User: The target is an HTH bat-type domain-containing protein from Halobacteria.

Its sequence: MFGSTDAGVGRIYSVTPMPHAELTLTIPEEIWIGDVSRAYDDATFRILSALPGEDAGVGLAEITSDDLPAVLRDIENRESVTTLEILSHRDDSALVQFETSMPLLLFPVQGSGVPLEMPFTLSDGEAVWEISAPQERLSELGEQLEEFGISFSVDRIQQHLETEQVLTESQLELVQEAIDAGYYDTPRECSLTDLADRVGIAKSTCSETLHRAEEQILKQFVSDHPAR

The starting nanobody: EVQLVESGGGLVQAGGSLGLSCSASGLIGPVLSRGWYRQAPGKQREFVARILFYGLILYADTVKGRFTISRDNAKNTVYLQMNSLKPEDTAVYYCSSKSFRGKDYWGQGTLVTVSS

Structure prediction before any mutation:
């Protein structure tokens, strides 16, 4: 029993498992982005957006390399890249928009219907994908990748029954009150004692609840933005 | 209207050779893959060979070294040369194409019978 009377309502209450998978794809030879990324092994392609078209694919990417001009020139000379536009440029990176007649990686996504998380990184002929989808759609993705000759390895699978909720409802309510009262302001406009009085709980309960909420928020933030 | 028409099926003795072809009409836009599948009596349809739009060729392990797939893009035709045929190769052979839009098209099939 989960502590809720409604939680005991058996099968009509359950949710479909939603695994999260991390895959590493090996881009076949003769596909321009794989070949370029192998030729310039310091080059990193962050694919920010990709759209299918009738006869072509359009991509938006951030390309980073110590020899960026050579990488961009190589890309422009590829037969399957029909356009390449540099949208911005600094130091060793550029934001580019390209059109390609060979948008290989889009086809398995279309065929399986999985939502691919963007951005994803491609370097040295490998792309790293993160996908959250029902098991049946993940299996279909694997079949589509194989159908198109794309080798892949599964790096990690995590099971998720619901969307992630960082804070409990009570933690969120207290954090919201703390923000509203200026507890997190610099300089602080609300003491811990003032906050506890405001919400009608013991100071120790308030302190513990905030600490646990702060733990979840900070760990989640660092996990999403690793320093190294 | 998309149509795939196979030809070249027939009866052949074990150890013999047979060439299949498949012409396509009505395909609009680039083709992602062209290939061959087969279905023996009482069995599920199985993959035989495929050519992808970027030139990669894939074969089922059971036919590697004996079968050769090729294509003529100008004629929208794909070929399957089958050598060293075995009775186990007896099946209806289906031509397939996957369009750029992801839609699968199938031919009506051509029967290949390999006698011992």
């Amino acid at each position: 029993m989960f502590g809720s009377t409604d939680a005991g309502v058996g099968r009509i209450y359950s949710v479909t498992p939603m695994p999260h998978a991390e895959l590493t794809l090996t881009i076949p030879e003769e596909i321009w982005i794989g070949d370029v990324s192998r030729a310039y092994d310091d080059a990193t392609f962050r694919i920010l957006s990709a759209l299918p078209g009738e006869d072509a694919g359009v991509g938006l990417a951030e390309i980073t390399s110590d020899d960026l001009p050579a990488v961009l020139r190589d890309i422009e000379n590829r037969e399957s890249v029909t356009t390449l536009e540099i949208l911005s440029h600094r130091d060793d990176s550029a934001l580019v928009q390209f059109e390609t007649s060979m948008p290989l990686l889009l086809f398995p996504v279309q065929g399986s219907g999985v939502p691919l998380e963007m951005p994803f990184t491609l370097s040295d002929g490998e792309a790293v994908w993160e996908i959250s989808a029902p098991q049946e759609r993940l299996s279909e993705l694997g079949e589509q990748l194989e159908e198109f000759g794309i080798s892949f390895s599964v790096d990690r699978i995590q099971q998720h029954l619901e969307t992630e909720q960082v804070l409990t409802e009570s933690q969120l309510e207290l954090v919201q009150e703390a923000i509203d009262a200026g507890y997190y302001d610099t300089p602080r406009e609300c003491s811990l004692t003032d906050l506890a009085d405001r919400v009608g709980i013991a100071k120790s309960t308030c302190s513990e609840t905030l600490h646990r909420a702060e733990e979840q928020i900070l760990k989640q933030f660092v996990s999403d933005h690793p320093a190294r | 209207e998309v149509q795939l028409v196979e030809s070249g099926g027939g009866l052949v003795q074990a150890g013999g050779s047979l060439g299949l072809s498949c012409s396509a009409s009505g395909l609009i836009g680039p083709v992602l893959s062209r290939g061959w599948y087969r279905q023996a009596p009482g069995k599920q349809r199985e993959f035989v060979a495929r050519i992808l739009f970027y030139g990669l060729i894939l074969y089922a392990d059971t036919v590697k070294g004996r079968f050769t797939i090729s294509r003529d893009n100008a004629k929208n035709t794909v070929y399957l040369q089958m050598n060293s045929l075995k009775p186990e190769d007896t099946a209806v052979y289906y031509c397939s194409s996957k369009s750029f839009r992801g839609k699968d098209y199938w031919g009506q099939g051509t029967l290949v019978t390999v006698s011992s």

Where is the site, and how does the nanobody meet it?

Reply: The site combines helix residues, including target Leu104, Phe107, Glu147 and Phe148, with loops carrying Pro28, Ile31, Glu54 and Asp55. Binder Leu32, Leu52, Phe53, Tyr54 and Phe100 cover the nonpolar parts, while Arg50, Lys98 and Arg101 face glutamates. Numbering is sequential along each chain, with no antibody scheme. All structures and binding effects here are computed, not measured, and may be mistaken.

User: In the first round, does R50K gain or lose affinity?

Reply: It loses predicted affinity, so the starting design remains the baseline. Binder Arg50, in CDR2, lies against target Glu147 and hydrogen-bonds to its backbone. Lysine keeps the charge but is shorter and lacks the flat guanidinium group. That may matter, though the variant has no reliable pose to inspect.

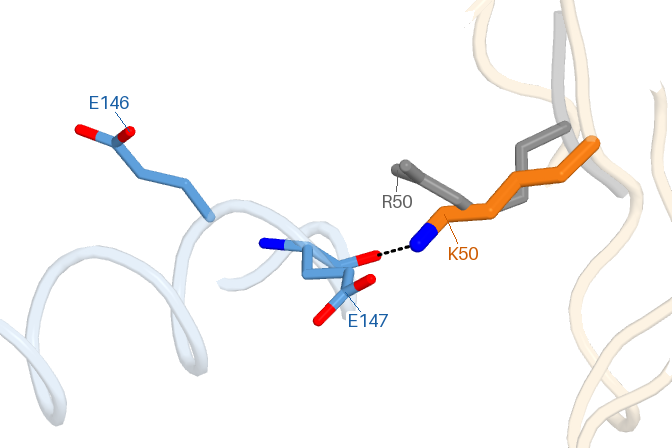
R50K beside target Glu146 and Glu147, with the old side chain gray, the new one orange and target residues blue. Each close-up shows one of several predicted models, with close polar atoms joined by dashes; a bond that most other predictions lack is treated as absent in the text.

User: Is Y54F deleterious to binding?

Reply: Yes, it is predicted to be deleterious, and is dropped. Binder Tyr54, in CDR2, nestles against target Pro28, Ile31 and Leu104 and hydrogen-bonds to the Phe148 backbone. Phenylalanine keeps the ring without the hydroxyl, so losing that bond is a plausible cause, although the variant's placement is uncertain.

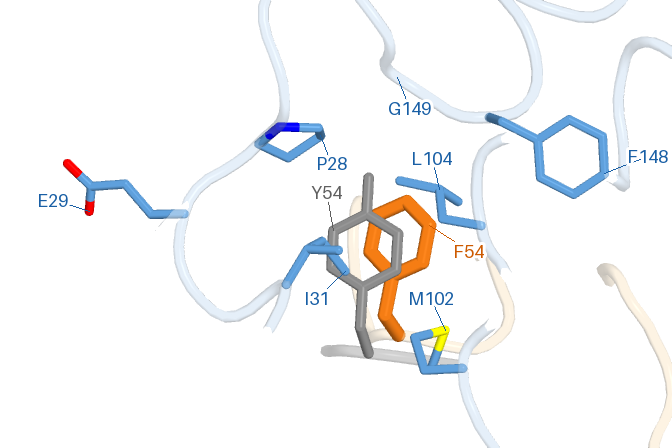
Y54F among target Pro28, Ile31, Leu104 and Phe148.

User: With R50N, would the binder hold on more firmly?

Reply: No, less firmly by prediction, so Arg50 stays. Asparagine can form hydrogen bonds, but it is neutral and much shorter, and may not reach target Glu147 as arginine does. No dependable model of the complex is available to confirm that.

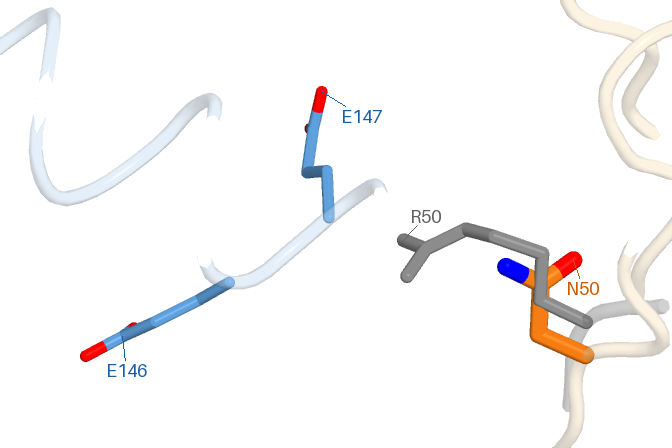
R50N near target Glu146 and Glu147.

User: Tell me whether L52F gains or loses affinity.

Reply: Neither; predicted affinity is about the same, and Leu52 stays. This CDR2 leucine rests on target Phe148, while phenylalanine also reaches Gly149 and the pose shifts. Binder Leu32 trades target Phe107 for Glu147, and binder Phe100 picks up target Phe148. Binder Arg50 stops packing against Glu147, and binder Asp104 no longer sits near that like charge. The larger ring seems to rearrange contacts without a net benefit.

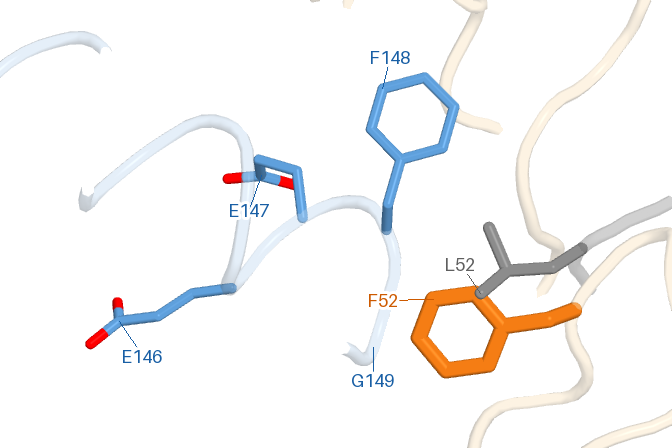
L52F with target Glu147, Phe148 and Gly149.

User: Does G102M harm binding?

Reply: No, it is predicted to be highly advantageous, and becomes the baseline. Binder Gly102, in CDR3, has no stable contact with the target. Methionine there reaches target Phe107, Gln110 and Phe148. Its flexible, nonpolar side chain suits aromatic surfaces and probably fills space that glycine leaves empty. Binder Asp104 also ceases to lie near target Glu147, which may ease repulsion.

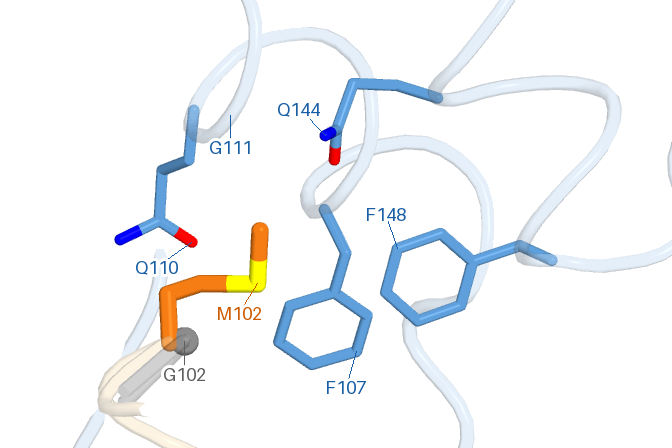
G102M with target Phe107, Gln110 and Phe148.

User: Would adding K98H to that baseline tighten its hold?

Reply: No, the predicted hold is far weaker, and Lys98 is retained. This CDR3 lysine forms a salt bridge with target Glu147. Histidine is shorter and mostly uncharged at neutral pH, so it probably cannot replace that pairing. The variant cannot be placed with confidence.

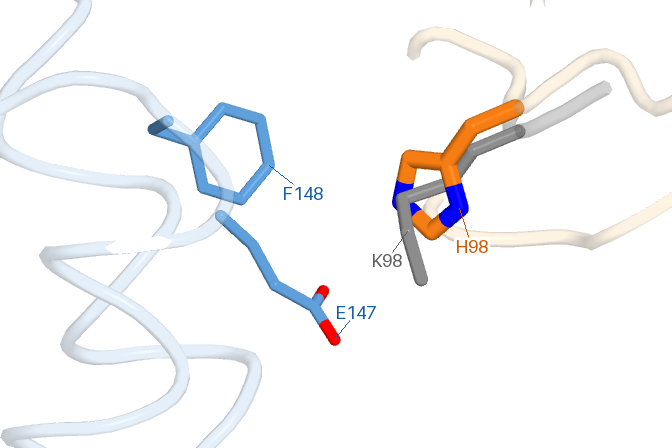
K98H beside target Glu147 and Phe148.

User: Does Y54E raise or lower affinity?

Reply: It lowers predicted affinity greatly and is discarded. In this baseline, binder Tyr54 touches target Met102 as well as Pro28, Ile31 and Leu104, and still bonds to the Phe148 backbone. Glutamate would remove the ring and bring a charge into largely nonpolar surroundings. That is a likely cost, but no trustworthy pose emerges.

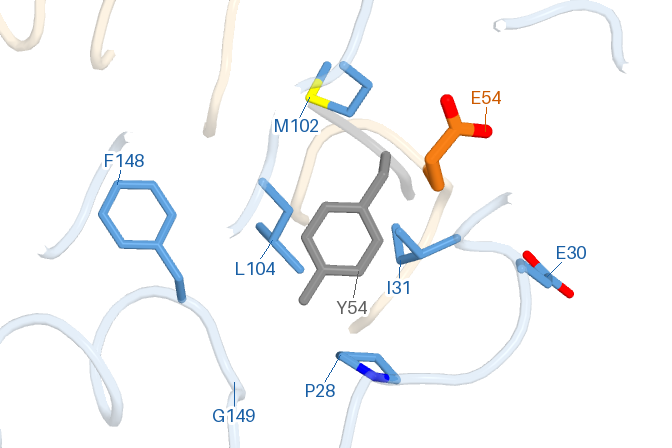
Y54E among target Pro28, Ile31, Met102, Leu104 and Phe148.

User: Is K98Y detrimental?

Reply: Yes, severely so in the prediction, and the baseline stands. Tyrosine lies against target Phe148 but gives up the salt bridge to Glu147. Binder Arg50 also loses its backbone hydrogen bond, and binder Met102 its contact with Phe148. Aromatic packing here apparently cannot repay the lost charge pair and the disturbance around it.

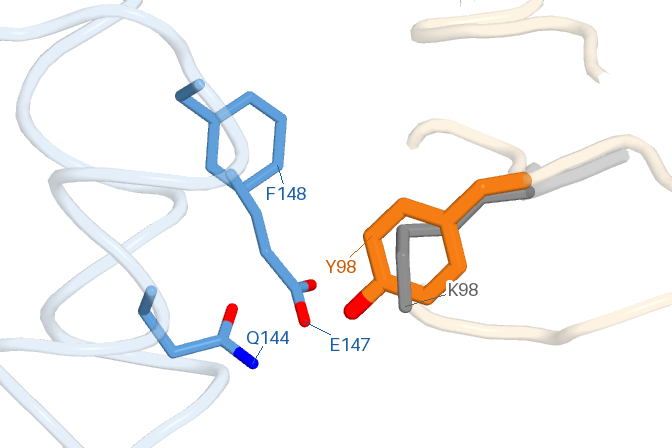
K98Y near target Gln144, Glu147 and Phe148.

User: With G102M in place, would Y54F make the binder hold more firmly?

Reply: No, far less firmly according to the prediction, so Tyr54 stays. As before, the variant has no convincing pose. The added methionine does not appear to make up for the hydroxyl, which suggests that the bond to the backbone of target Phe148 helps to seat CDR2.

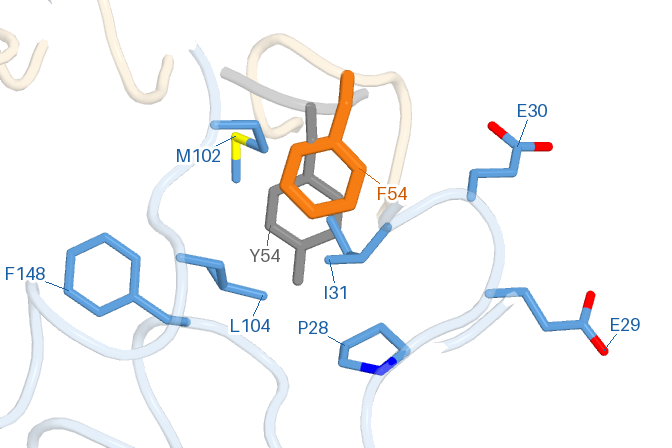
Y54F with target Pro28, Ile31, Met102, Leu104 and Phe148.

User: Does the R50H variant gain or lose affinity?

Reply: It loses computed affinity and is set aside. Histidine preserves both the packing against target Glu147 and the backbone hydrogen bond, and binder Pro30 gains contact with target Asp55, so the contacts do not explain the loss. Charge alone is no general answer, since lysine also fares worse here. Arginine's combination of reach, shape and charge may be what counts.

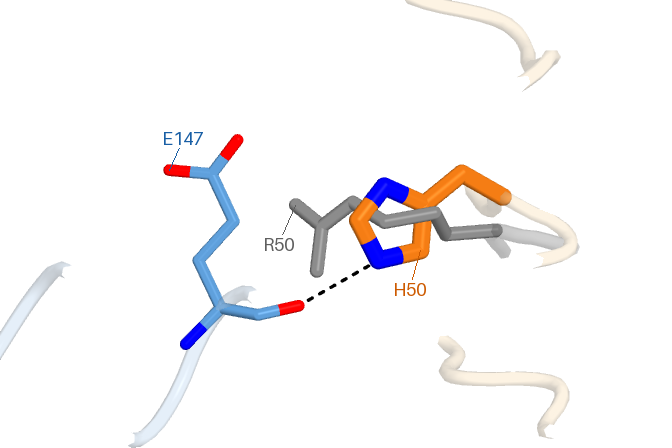
R50H beside target Glu147.

User: Is Y54R bad for binding?

Reply: Yes, it is predicted to be very damaging, and the baseline is unchanged. Arginine can donate hydrogen bonds, but it is charged and flexible, probably a poor substitute for a ring against target Pro28, Ile31, Met102 and Leu104. Its own contacts remain unresolved. Neither charge nor a bare phenyl ring stands in for tyrosine.

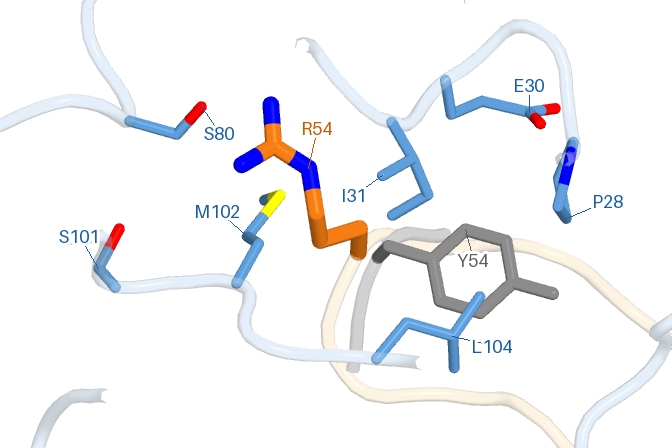
Y54R, laid onto the earlier design's pose, among target Pro28, Ile31, Met102 and Leu104.

User: Would K98N give a firmer grip?

Reply: No, the modelled grip is much weaker, so Lys98 remains. Asparagine makes no lasting target contact, and a gained contact between binder Pro30 and target Asp55 does not compensate. Histidine, tyrosine and asparagine all lack lysine's long, positively charged arm, which points to the salt bridge with target Glu147 as the common loss.

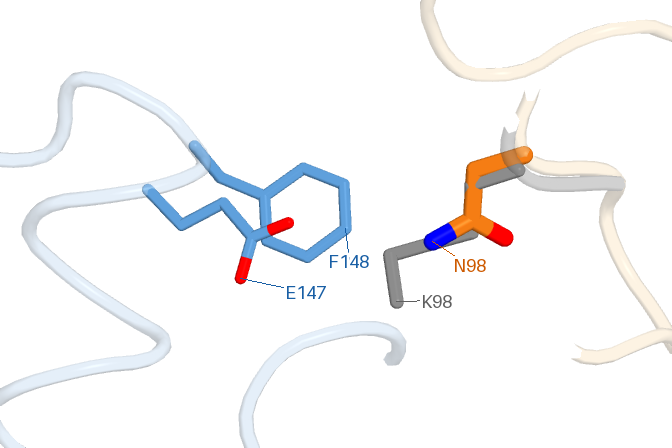
K98N near target Glu147 and Phe148.

User: Tell me whether F100S gains or loses affinity.

Reply: It gains predicted affinity and joins G102M in the baseline. Binder Phe100, in CDR3, leans on target Asp55, Pro103 and Phe107. Serine exchanges that packing for a hydrogen bond to the backbone of target Glu54. A small polar group may suit this acidic loop better, particularly with binder Met102 already covering target Phe107. The gain comes even though binder Asp104 is again close to target Glu147.

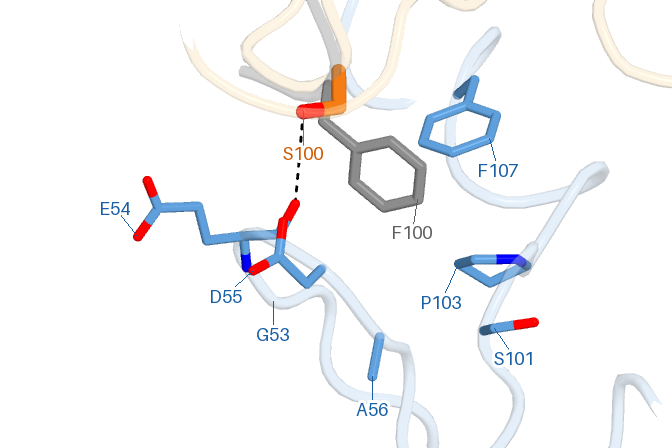
F100S with target Glu54, Asp55, Pro103 and Phe107.

User: Is L58P deleterious?

Reply: No, it is predicted to be roughly neutral, and is not carried forward. Binder Leu58, in CDR2, only grazes target Glu146, Glu147 and Gly149, and proline has no persistent contact. Binder Phe53 gains target Phe148 and binder Tyr54 gains target Met102, while binder Ser100 loses its hydrogen bond. These differences may offset each other.

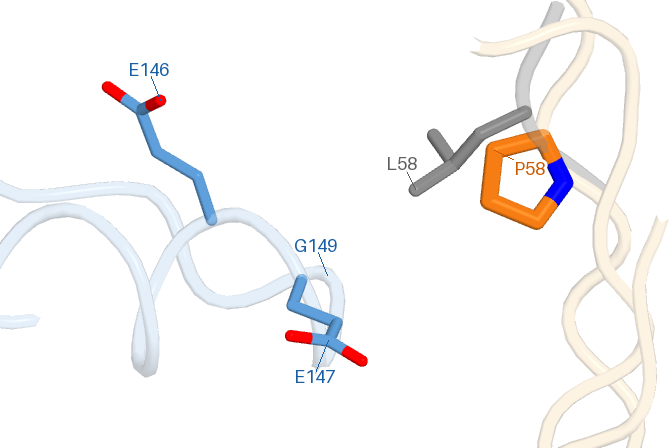
L58P near target Glu146, Glu147 and Gly149.

User: Would the binder hold more firmly with G29D?

Reply: No, it is expected to hold about as firmly as before, so Gly29 stays. This CDR1 glycine just brushes target Asp55, and aspartate finds no steady partner. The new charge probably lies too far toward the edge to matter much.

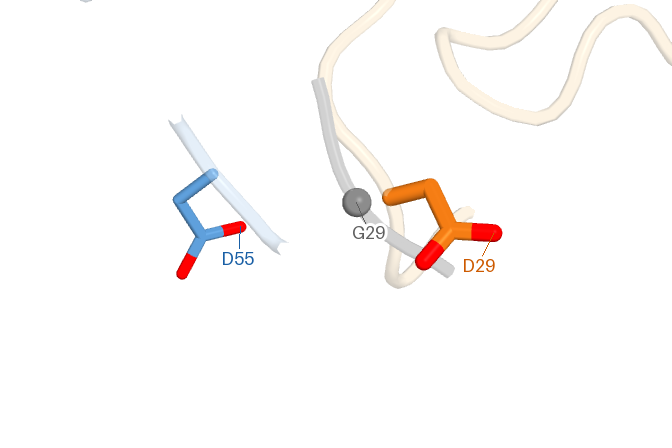
G29D beside target Asp55.

User: Which design comes out best overall?

Reply: The G102M/F100S nanobody, which has a confidently modelled interface and is predicted to bind far better than the start.

Its sequence: EVQLVESGGGLVQAGGSLGLSCSASGLIGPVLSRGWYRQAPGKQREFVARILFYGLILYADTVKGRFTISRDNAKNTVYLQMNSLKPEDTAVYYCSSKSSRMKDYWGQGTLVTVSS

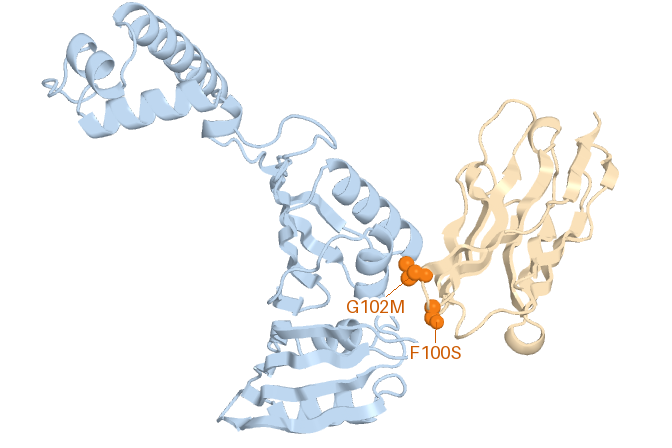
The whole final complex, with the target pale blue, the binder pale orange and the G102M/F100S side chains as orange spheres.

User: What does this target want from a binder?

Reply: The predictions favor nonpolar cover over target Leu104, Phe107 and Phe148, supplied by binder Leu32, Leu52, Phe53 and Met102, with the methionine bringing the largest gain. At binder position 54 they favor tyrosine, which offers both a ring for packing and a hydroxyl for the target backbone.

Around that core, they favor binder Lys98 and Arg50 at target Glu147, and a small hydrogen-bonding serine at binder position 100 by target Glu54. Binder Arg101 also forms a salt bridge with Glu54, though no round tests it.

They argue against replacing binder Arg50, Tyr54 or Lys98, even with close relatives such as lysine for arginine or phenylalanine for tyrosine. A larger ring at binder position 52, proline at 58 and aspartate at 29 bring no predicted benefit.